Researcher: The target is 2-C-methyl-D-erythritol 4-phosphate cytidylyltransferase from a Nitrospirota bacterium.

Target sequence: MAERIIALVPSAGSGKRFGKDKAYVELKGVPVLIRTLMALERIKEIVEIIPVLRKEVLEEAVKLIESYGLKKVKQVAPGGRERFHSVYNGLRLIKDENSLVLVHDGVRPLVTETLVRRLIDGLSDFDGVVPVVAVKDTVKEVKQGMVVKTLDRAILCNVQTPQLFRFSSLRDAYLSAHKSSGAFTDDAQVVEAWGGRVAVVEGDYRNIKITTPEDLKIAELFYTQMQRSSG

Starting minibinder: DDDDDWDDDWEVEEVEVDIFAEDDEELFEKLREAARDFLRRFDDDDDDGYSVRFERDFRRDDDDDDDDDGRGMRVFFSRRVRRR

The predicted pose of the binder on its target:
Amino acid sequence: MAERIIALVPSAGSGKRFGKDKAYVELKGVPVLIRTLMALERIKEIVEIIPVLRKEVLEEAVKLIESYGLKKVKQVAPGGRERFHSVYNGLRLIKDENSLVLVHDGVRPLVTETLVRRLIDGLSDFDGVVPVVAVKDTVKEVKQGMVVKTLDRAILCNVQTPQLFRFSSLRDAYLSAHKSSGAFTDDAQVVEAWGGRVAVVEGDYRNIKITTPEDLKIAELFYTQMQRSSG
Amino acid sequence: DDDDDWDDDWEVEEVEVDIFAEDDEELFEKLREAARDFLRRFDDDDDDGYSVRFERDFRRDDDDDDDDDGRGMRVFFSRRVRRR
Repeated sequence: MAERIIALVPSAGSGKRFGKDKAYVELKGVPVLIRTLMALERIKEIVEIIPVLRKEVLEEAVKLIESYGLKKVKQVAPGGRERFHSVYNGLRLIKDENSLVLVHDGVRPLVTETLVRRLIDGLSDFDGVVPVVAVKDTVKEVKQGMVVKTLDRAILCNVQTPQLFRFSSLRDAYLSAHKSSGAFTDDAQVVEAWGGRVAVVEGDYRNIKITTPEDLKIAELFYTQMQRSSG
Repeated sequence: DDDDDWDDDWEVEEVEVDIFAEDDEELFEKLREAARDFLRRFDDDDDDGYSVRFERDFRRDDDDDDDDDGRGMRVFFSRRVRRR
């Protein structure tokens, strides 16, 4: 029995980093968000995509979603104050208790079916699974302009999205965290705080988060290379 | 207990709108108008926004001819309101 995957794409929280809404930054002539949704649309295991958007960009985003034929997008959730609230708002729209939820940053347009398959294969009996890449540089703890200590990077990794969860686990973790004032940086952290078990799989260094103009240039190079490989 | 459930303290107000248009541009103008009409029912500026769910390729019931020369969409606008 094939499990249904619903992708939840928080995209509401990042205009401050560019001085503009990230939904308008373009990768090869197409808004980055739309590129991300297109990448998810092509993944067979994903049956529905729920973007989470600020109301100020909703109408324009829906117009683009329709013009690009993104048929797996059947509903759009409202953005919240922080990423946590945006994900919470999207989770409330999911009705299938037995679904898997794939939470993926709208600014990571280079996600692949291969990466999503690794997540599916790695879920097993865990509450969630996340992709990780090794830390290449030495990591220092720093306080007040001074090095405190060097951390052991052999036991550290950088986490990416998409992150895959059983819906019931993610829902319960978010309900528990909703009652607290804790700050969370990713969805795995919310599940960890609830007491859930989260596995790791190999990530993809090309699956970068676009937060700077330099990131965009790198993404263009990867995109072009990946287009030739798909071809 | 109303304060522990997903939706205990909230009601969902949902409005269904059937939109028919000749092309995408008209469709989006009508969608924009419908969204504005929905939001005019609420006068606060401190809301979580609204969700939109849509069903594509919706047909008018008054046309038995399969010749479909336009676009139809059924749209559901939803907003949470606090129960009083």

Modeller: All structures and outcomes here are computed, and none has been tested experimentally.

Researcher: What happens with D4W in the binder's opening loop and F54Q in its second strand?

Modeller: The variant ranks far worse than the start. D4 only grazes target K179, but F54 lies against target V73 and K74 and forms a backbone hydrogen bond with K74. The variant has no reliable docked arrangement. Losing the aromatic packing is a plausible cause, though the bulky new tryptophan could contribute.

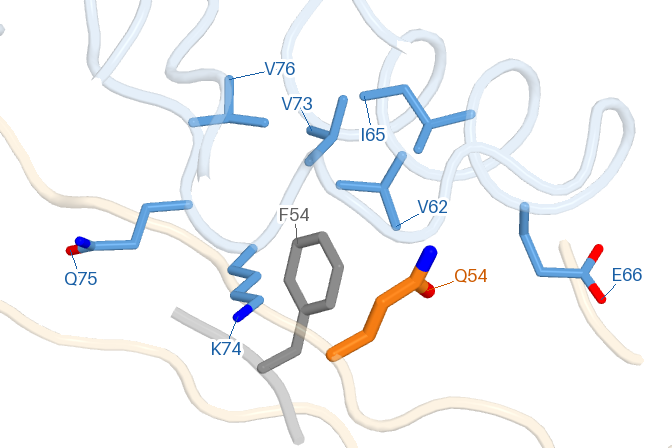
F54Q beside target V73 and K74, with the old side chain gray, the new one orange and target residues blue. In every panel, a dashed line is a polar contact in that particular model; the text counts only contacts that most of the models share.

Researcher: What about D7N in the opening loop, with G49E in the second strand?

Modeller: This pair is predicted to bind better and becomes the incumbent. N7 gives up the aspartate's salt bridge with target R92, while E49 forms one where glycine only brushed target P78. Binder E29 also pairs with target K63, although other salt bridges disappear. The strand may be a better place from which to meet R92, but neither mutation can take sole credit.

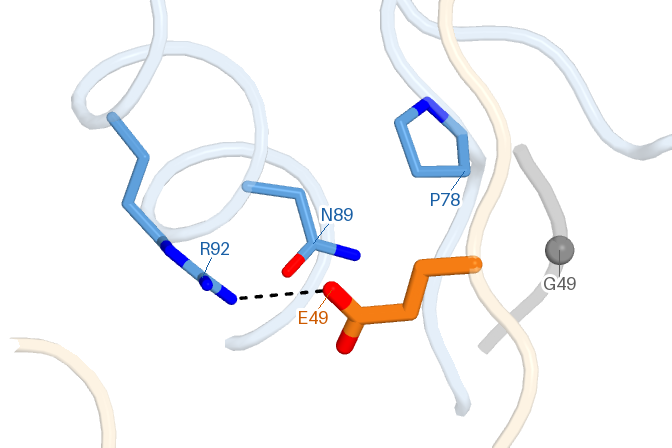
G49E with target P78, N89 and R92.

Researcher: And D4V, with E29D in the first helix?

Modeller: It scores level with the incumbent, so neither is kept. Position 4 has no lasting contact either way, and the shorter D29 still forms the salt bridge with target K63. Either acid seems adequate.

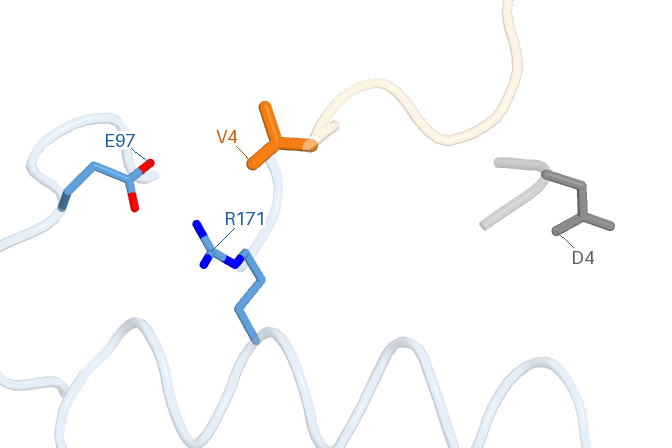
D4V near target E97 and R171, with the old binder overlaid on the new pose.

Researcher: How do R32Q in the first helix and Y50V in the second strand fare?

Modeller: They are predicted to stabilize the complex, and both join the incumbent. R32 sat close to target K63, positive against positive. Glutamine removes that likely repulsion, keeps the packing on target E59 and K63, and hydrogen-bonds to target E60.

Y50 reached target V76, A77 and P78 and made hydrogen bonds to the target backbone. Valine, well suited to strands, keeps only the packing on target K55 and L58. Binder D45 and D48 now engage K55, while E49 loses its bridge to target R92. Charge relief or the resettled loop could explain the gain.

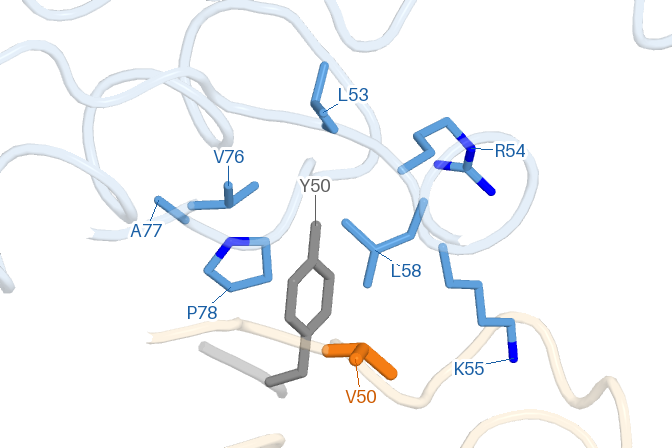
Y50V among target K55, L58, V76, A77 and P78.

Researcher: What of D5E in the opening loop and L39H in the first helix?

Modeller: That variant scores below the incumbent. D5 hydrogen-bonds to target H178, whereas the longer E5 merely skims target H85 and R92. L39 lightly touches target K55, L58 and E59, and histidine retains only a slight contact with K55. Either the lost bond or the more polar side chain may be responsible.

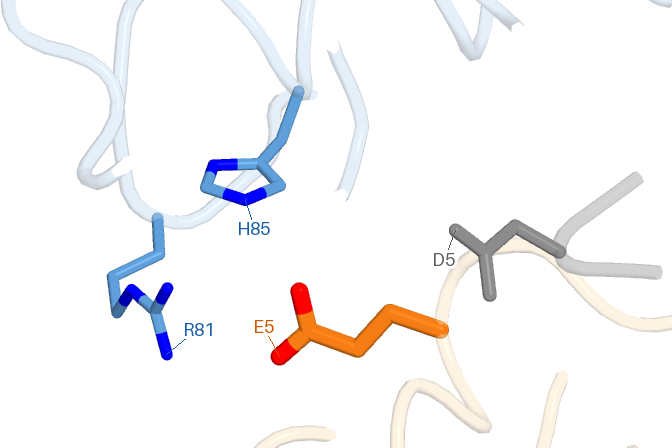
D5E near target R81 and H85, with the old binder overlaid on the new pose.

Researcher: Suppose we take V52A in the second strand and R80F in the third.

Modeller: The ranking hardly moves, and the incumbent stays. Alanine loses valine's packing on target L58 and V62 but preserves the backbone bond to target V76. F80 trades a hydrogen bond to target N89 for packing on target P78, and removes a positive charge near target R92. Gains and losses may cancel.

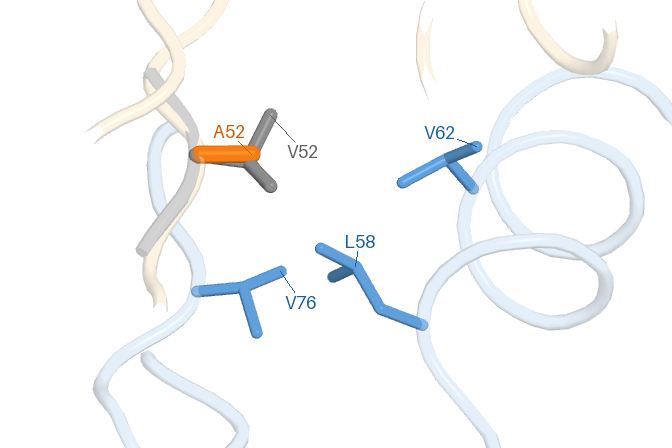
V52A with target L58, V62 and V76.

Researcher: What do R36Y in the first helix and R56K, in the loop after the second strand, do?

Modeller: They are predicted to destabilize the complex severely. R36 forms a salt bridge with target E59. R56 forms one with target E66 and hydrogen-bonds to the backbone of target K71 and V73. With both replaced, no convincing pose emerges. Tyrosine lacks the charge, and lysine cannot reproduce arginine's spread of hydrogen bonds, so either could be at fault.

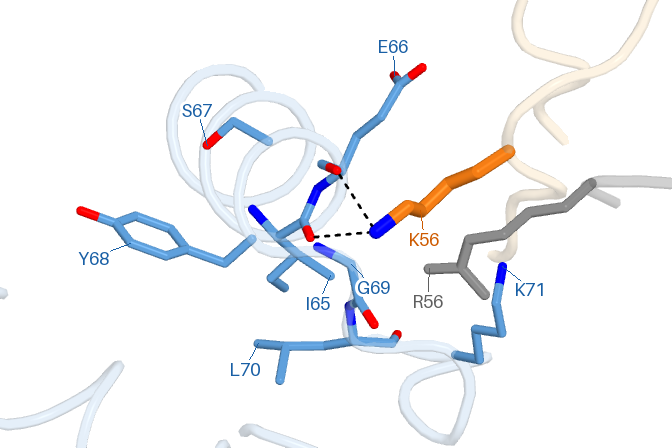
R56K near target E66, L70 and K71.

Researcher: And the charge reversals D8R in the opening loop and R40E in the first helix?

Modeller: The score is essentially unchanged, and they are not adopted. Neither position holds a steady contact with the target before or after, which probably explains the tolerance.

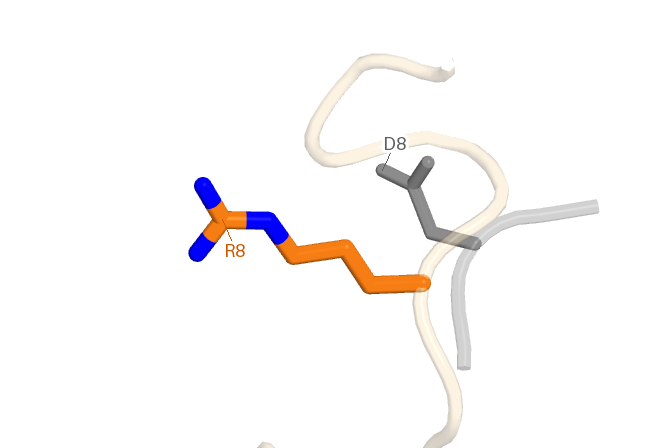
D8R, with no target residue close enough to draw.

Researcher: How about L27F and F28L, neighbours in the first helix?

Modeller: The variant ranks alongside the incumbent without replacing it. F27 just reaches target E66, where leucine had no steady contact. L28 keeps the packing on target E66 and S67 but loses target K63. Binder E29's bridge to K63 goes, and binder R71 gains one to E66. The ring at 28 looks dispensable in this combination.

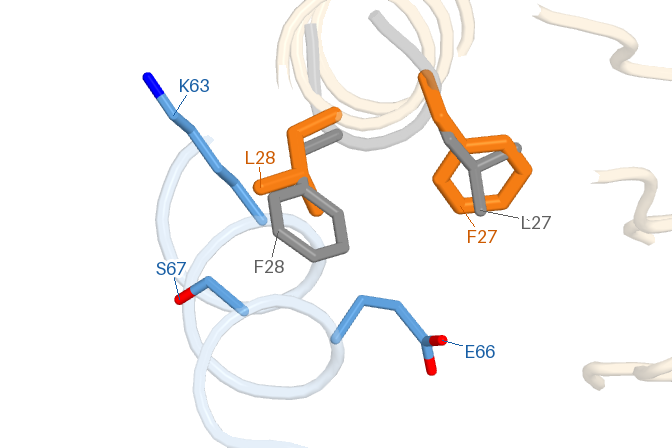
F28L and L27F with target K63, E66 and S67.

Researcher: What about D4N and W6L, both in the opening loop?

Modeller: Predicted binding is about the same, so the incumbent stands. Position 4 remains free of steady contacts. W6 nestles against target Y88, L91, R92, R171 and L175, and leucine keeps none of this. The contacts do not explain why so large a loss costs so little.

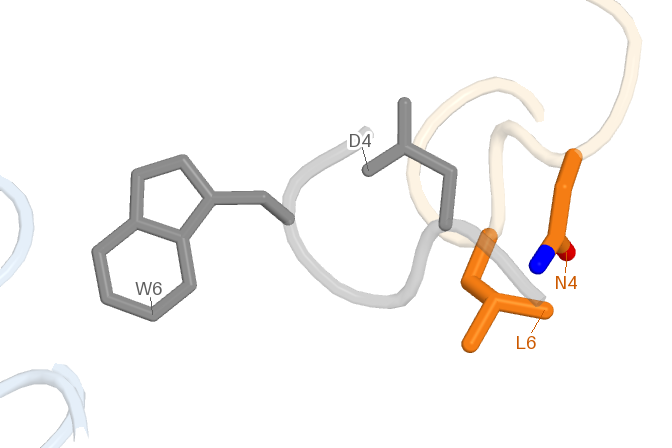
W6L and D4N, with the old binder overlaid on the new pose and no target residue close enough to draw.

Researcher: And neutralizing that loop's acids with D3N and D5N?

Modeller: It scores on a par with the incumbent and is set aside. Position 3 shifts its faint contact from target K179 to R171 and L175. N5 loses the bond to target H178, but packs on L175 and bonds through its backbone to target Y88. The loop seems to have several comparable ways to settle.

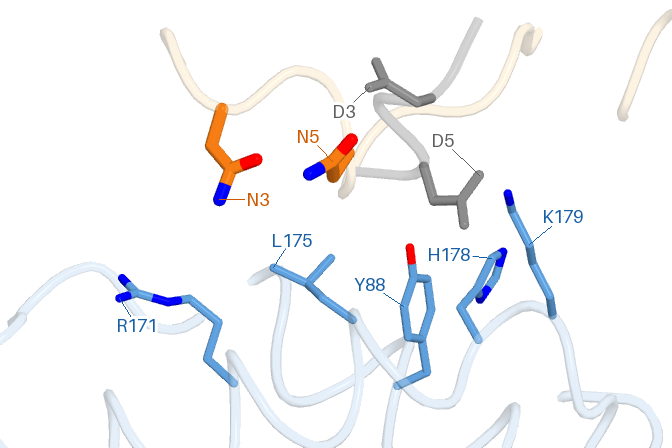
D5N and D3N with target Y88, R171, L175, H178 and K179.

Researcher: What comes of E49R and F54M in the second strand?

Modeller: The variant is predicted to bind worse. R49 still rests on target P78 but loses glutamate's hydrogen bond to target N89, as does binder R80. M54 keeps the backbone bond to target K74, yet packs only on target V73, where phenylalanine also covered V62 and K74. A flat ring may fill this site better, though the charge reversal could matter too.

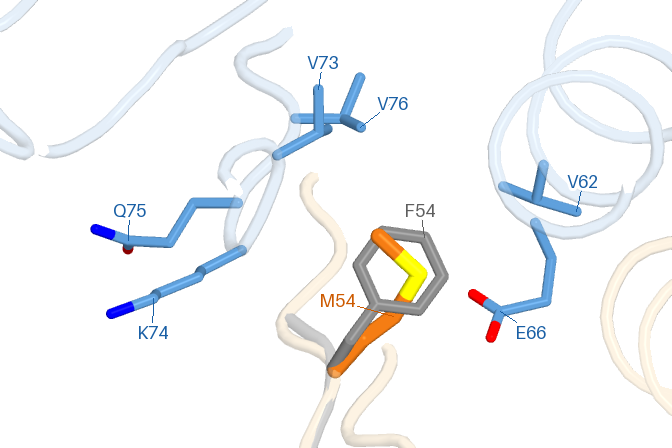
F54M with target V62, V73 and K74.

Researcher: And W6M in the opening loop, with V52W in the second strand?

Modeller: This ranks worse than the incumbent. M6 packs only on target Y88 and H178. W52 keeps valine's contacts and adds target L53, A61 and V76. Since the variant with W6L held level, I suspect crowding at 52, although the methionine cannot be excluded. More contact need not mean a better fit.

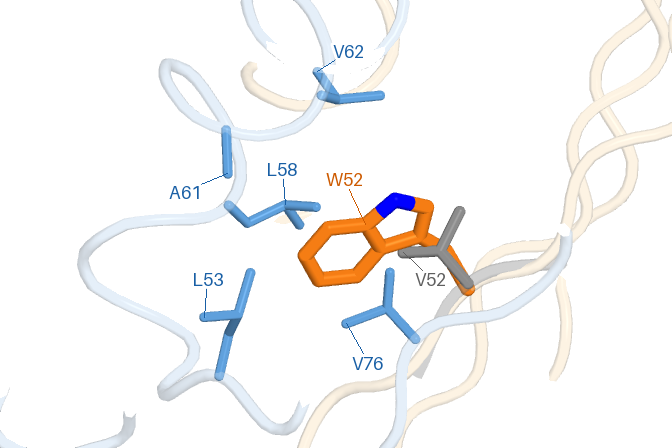
V52W among target L53, L58, A61, V62 and V76.

Researcher: How does E49L in the second strand do with R56H in the following loop?

Modeller: It scores far below the incumbent. L49 stays on target P78 but cannot bond to target N89. H56 hydrogen-bonds to target E66 and the V73 backbone, but lacks arginine's salt bridge and its bond to the target K71 backbone. Binder D45 and D48 also release target K55. Both variants replacing R56 fall sharply, which implicates it, although each carries a second mutation.

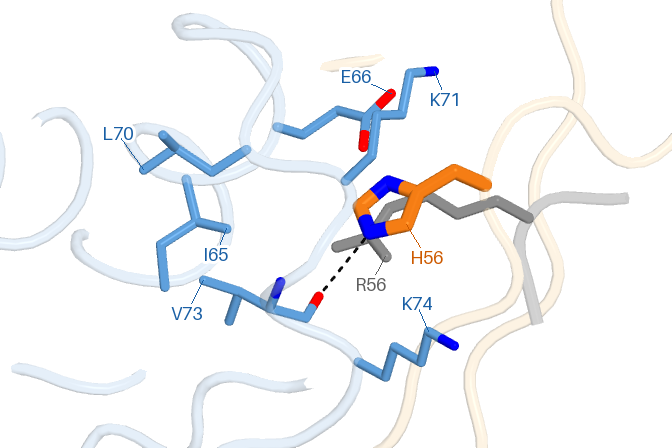
R56H with target E66, K71 and V73.

Researcher: What about D8P in the opening loop and V50E in the second strand?

Modeller: The pair is predicted to destabilize the complex. Position 8 stays out of steady contact. E50 still packs on target K55 but loses target L58, and binder D48 loses its salt bridge to K55. A carboxylate probably suits the leucine surface poorly, though proline could also alter the loop.

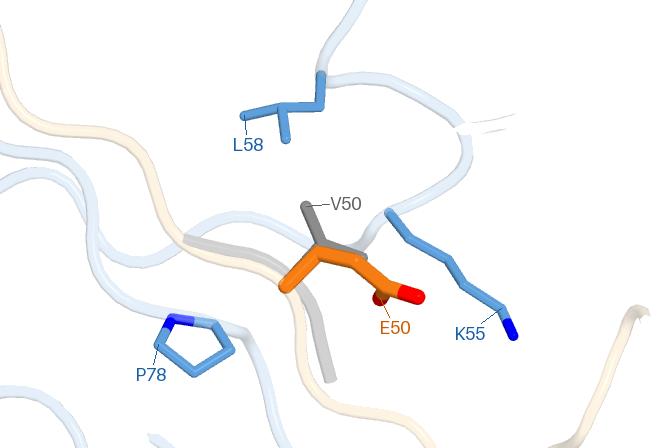
V50E with target K55, L58 and P78.

Researcher: And L39Y in the first helix, with D48E just before the second strand?

Modeller: It ranks worse, leaving the incumbent in place. Y39 packs on target K55, which leucine barely reached, and E48 preserves aspartate's packing and salt bridge there. Two larger side chains might crowd that lysine, but the contacts show no clear cause.

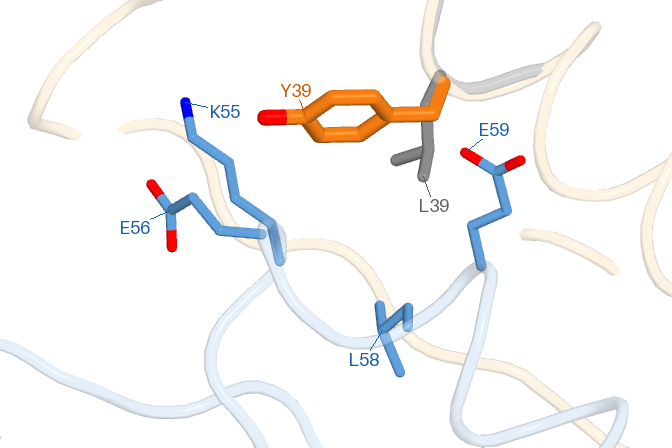
L39Y with target K55, E56, L58 and E59.

Researcher: Which design comes out best overall?

Modeller: The one carrying D7N, G49E, R32Q and Y50V. It has a confident modelled interface and is predicted to bind far better than the start.

Its sequence: DDDDDWNDDWEVEEVEVDIFAEDDEELFEKLQEAARDFLRRFDDDDDDEVSVRFERDFRRDDDDDDDDDGRGMRVFFSRRVRRR

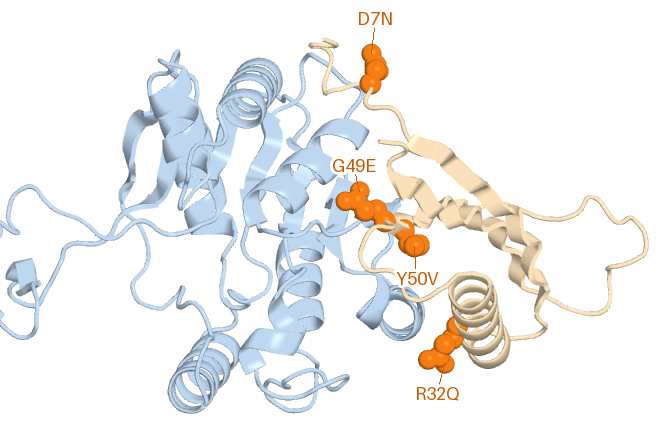
The final complex, with the target pale blue, the binder pale orange and side chains that differ from the start as orange spheres.

Researcher: So what does this target want from a binder?

Modeller: The predictions favor a strand whose backbone pairs with target V76 and K74 through binder positions 52 and 54. They favor compact nonpolar side chains at 50 and 52 against target L58, phenylalanine at 54, and arginine at 56 to engage target E66 and the nearby backbone.

Around that core, the preferred design puts acids at 29 and 48 opposite target K63 and K55, neutral glutamine at 32, arginine at 36 facing target E59, and glutamate at 49 for target N89. The opening loop is more forgiving, even at W6.

Because the mutations come in pairs, these assignments are inferences. They argue most strongly against replacing R56 or F54, and also against an acid at 50, a bulky ring at 52, histidine or tyrosine at 39, and losing E49.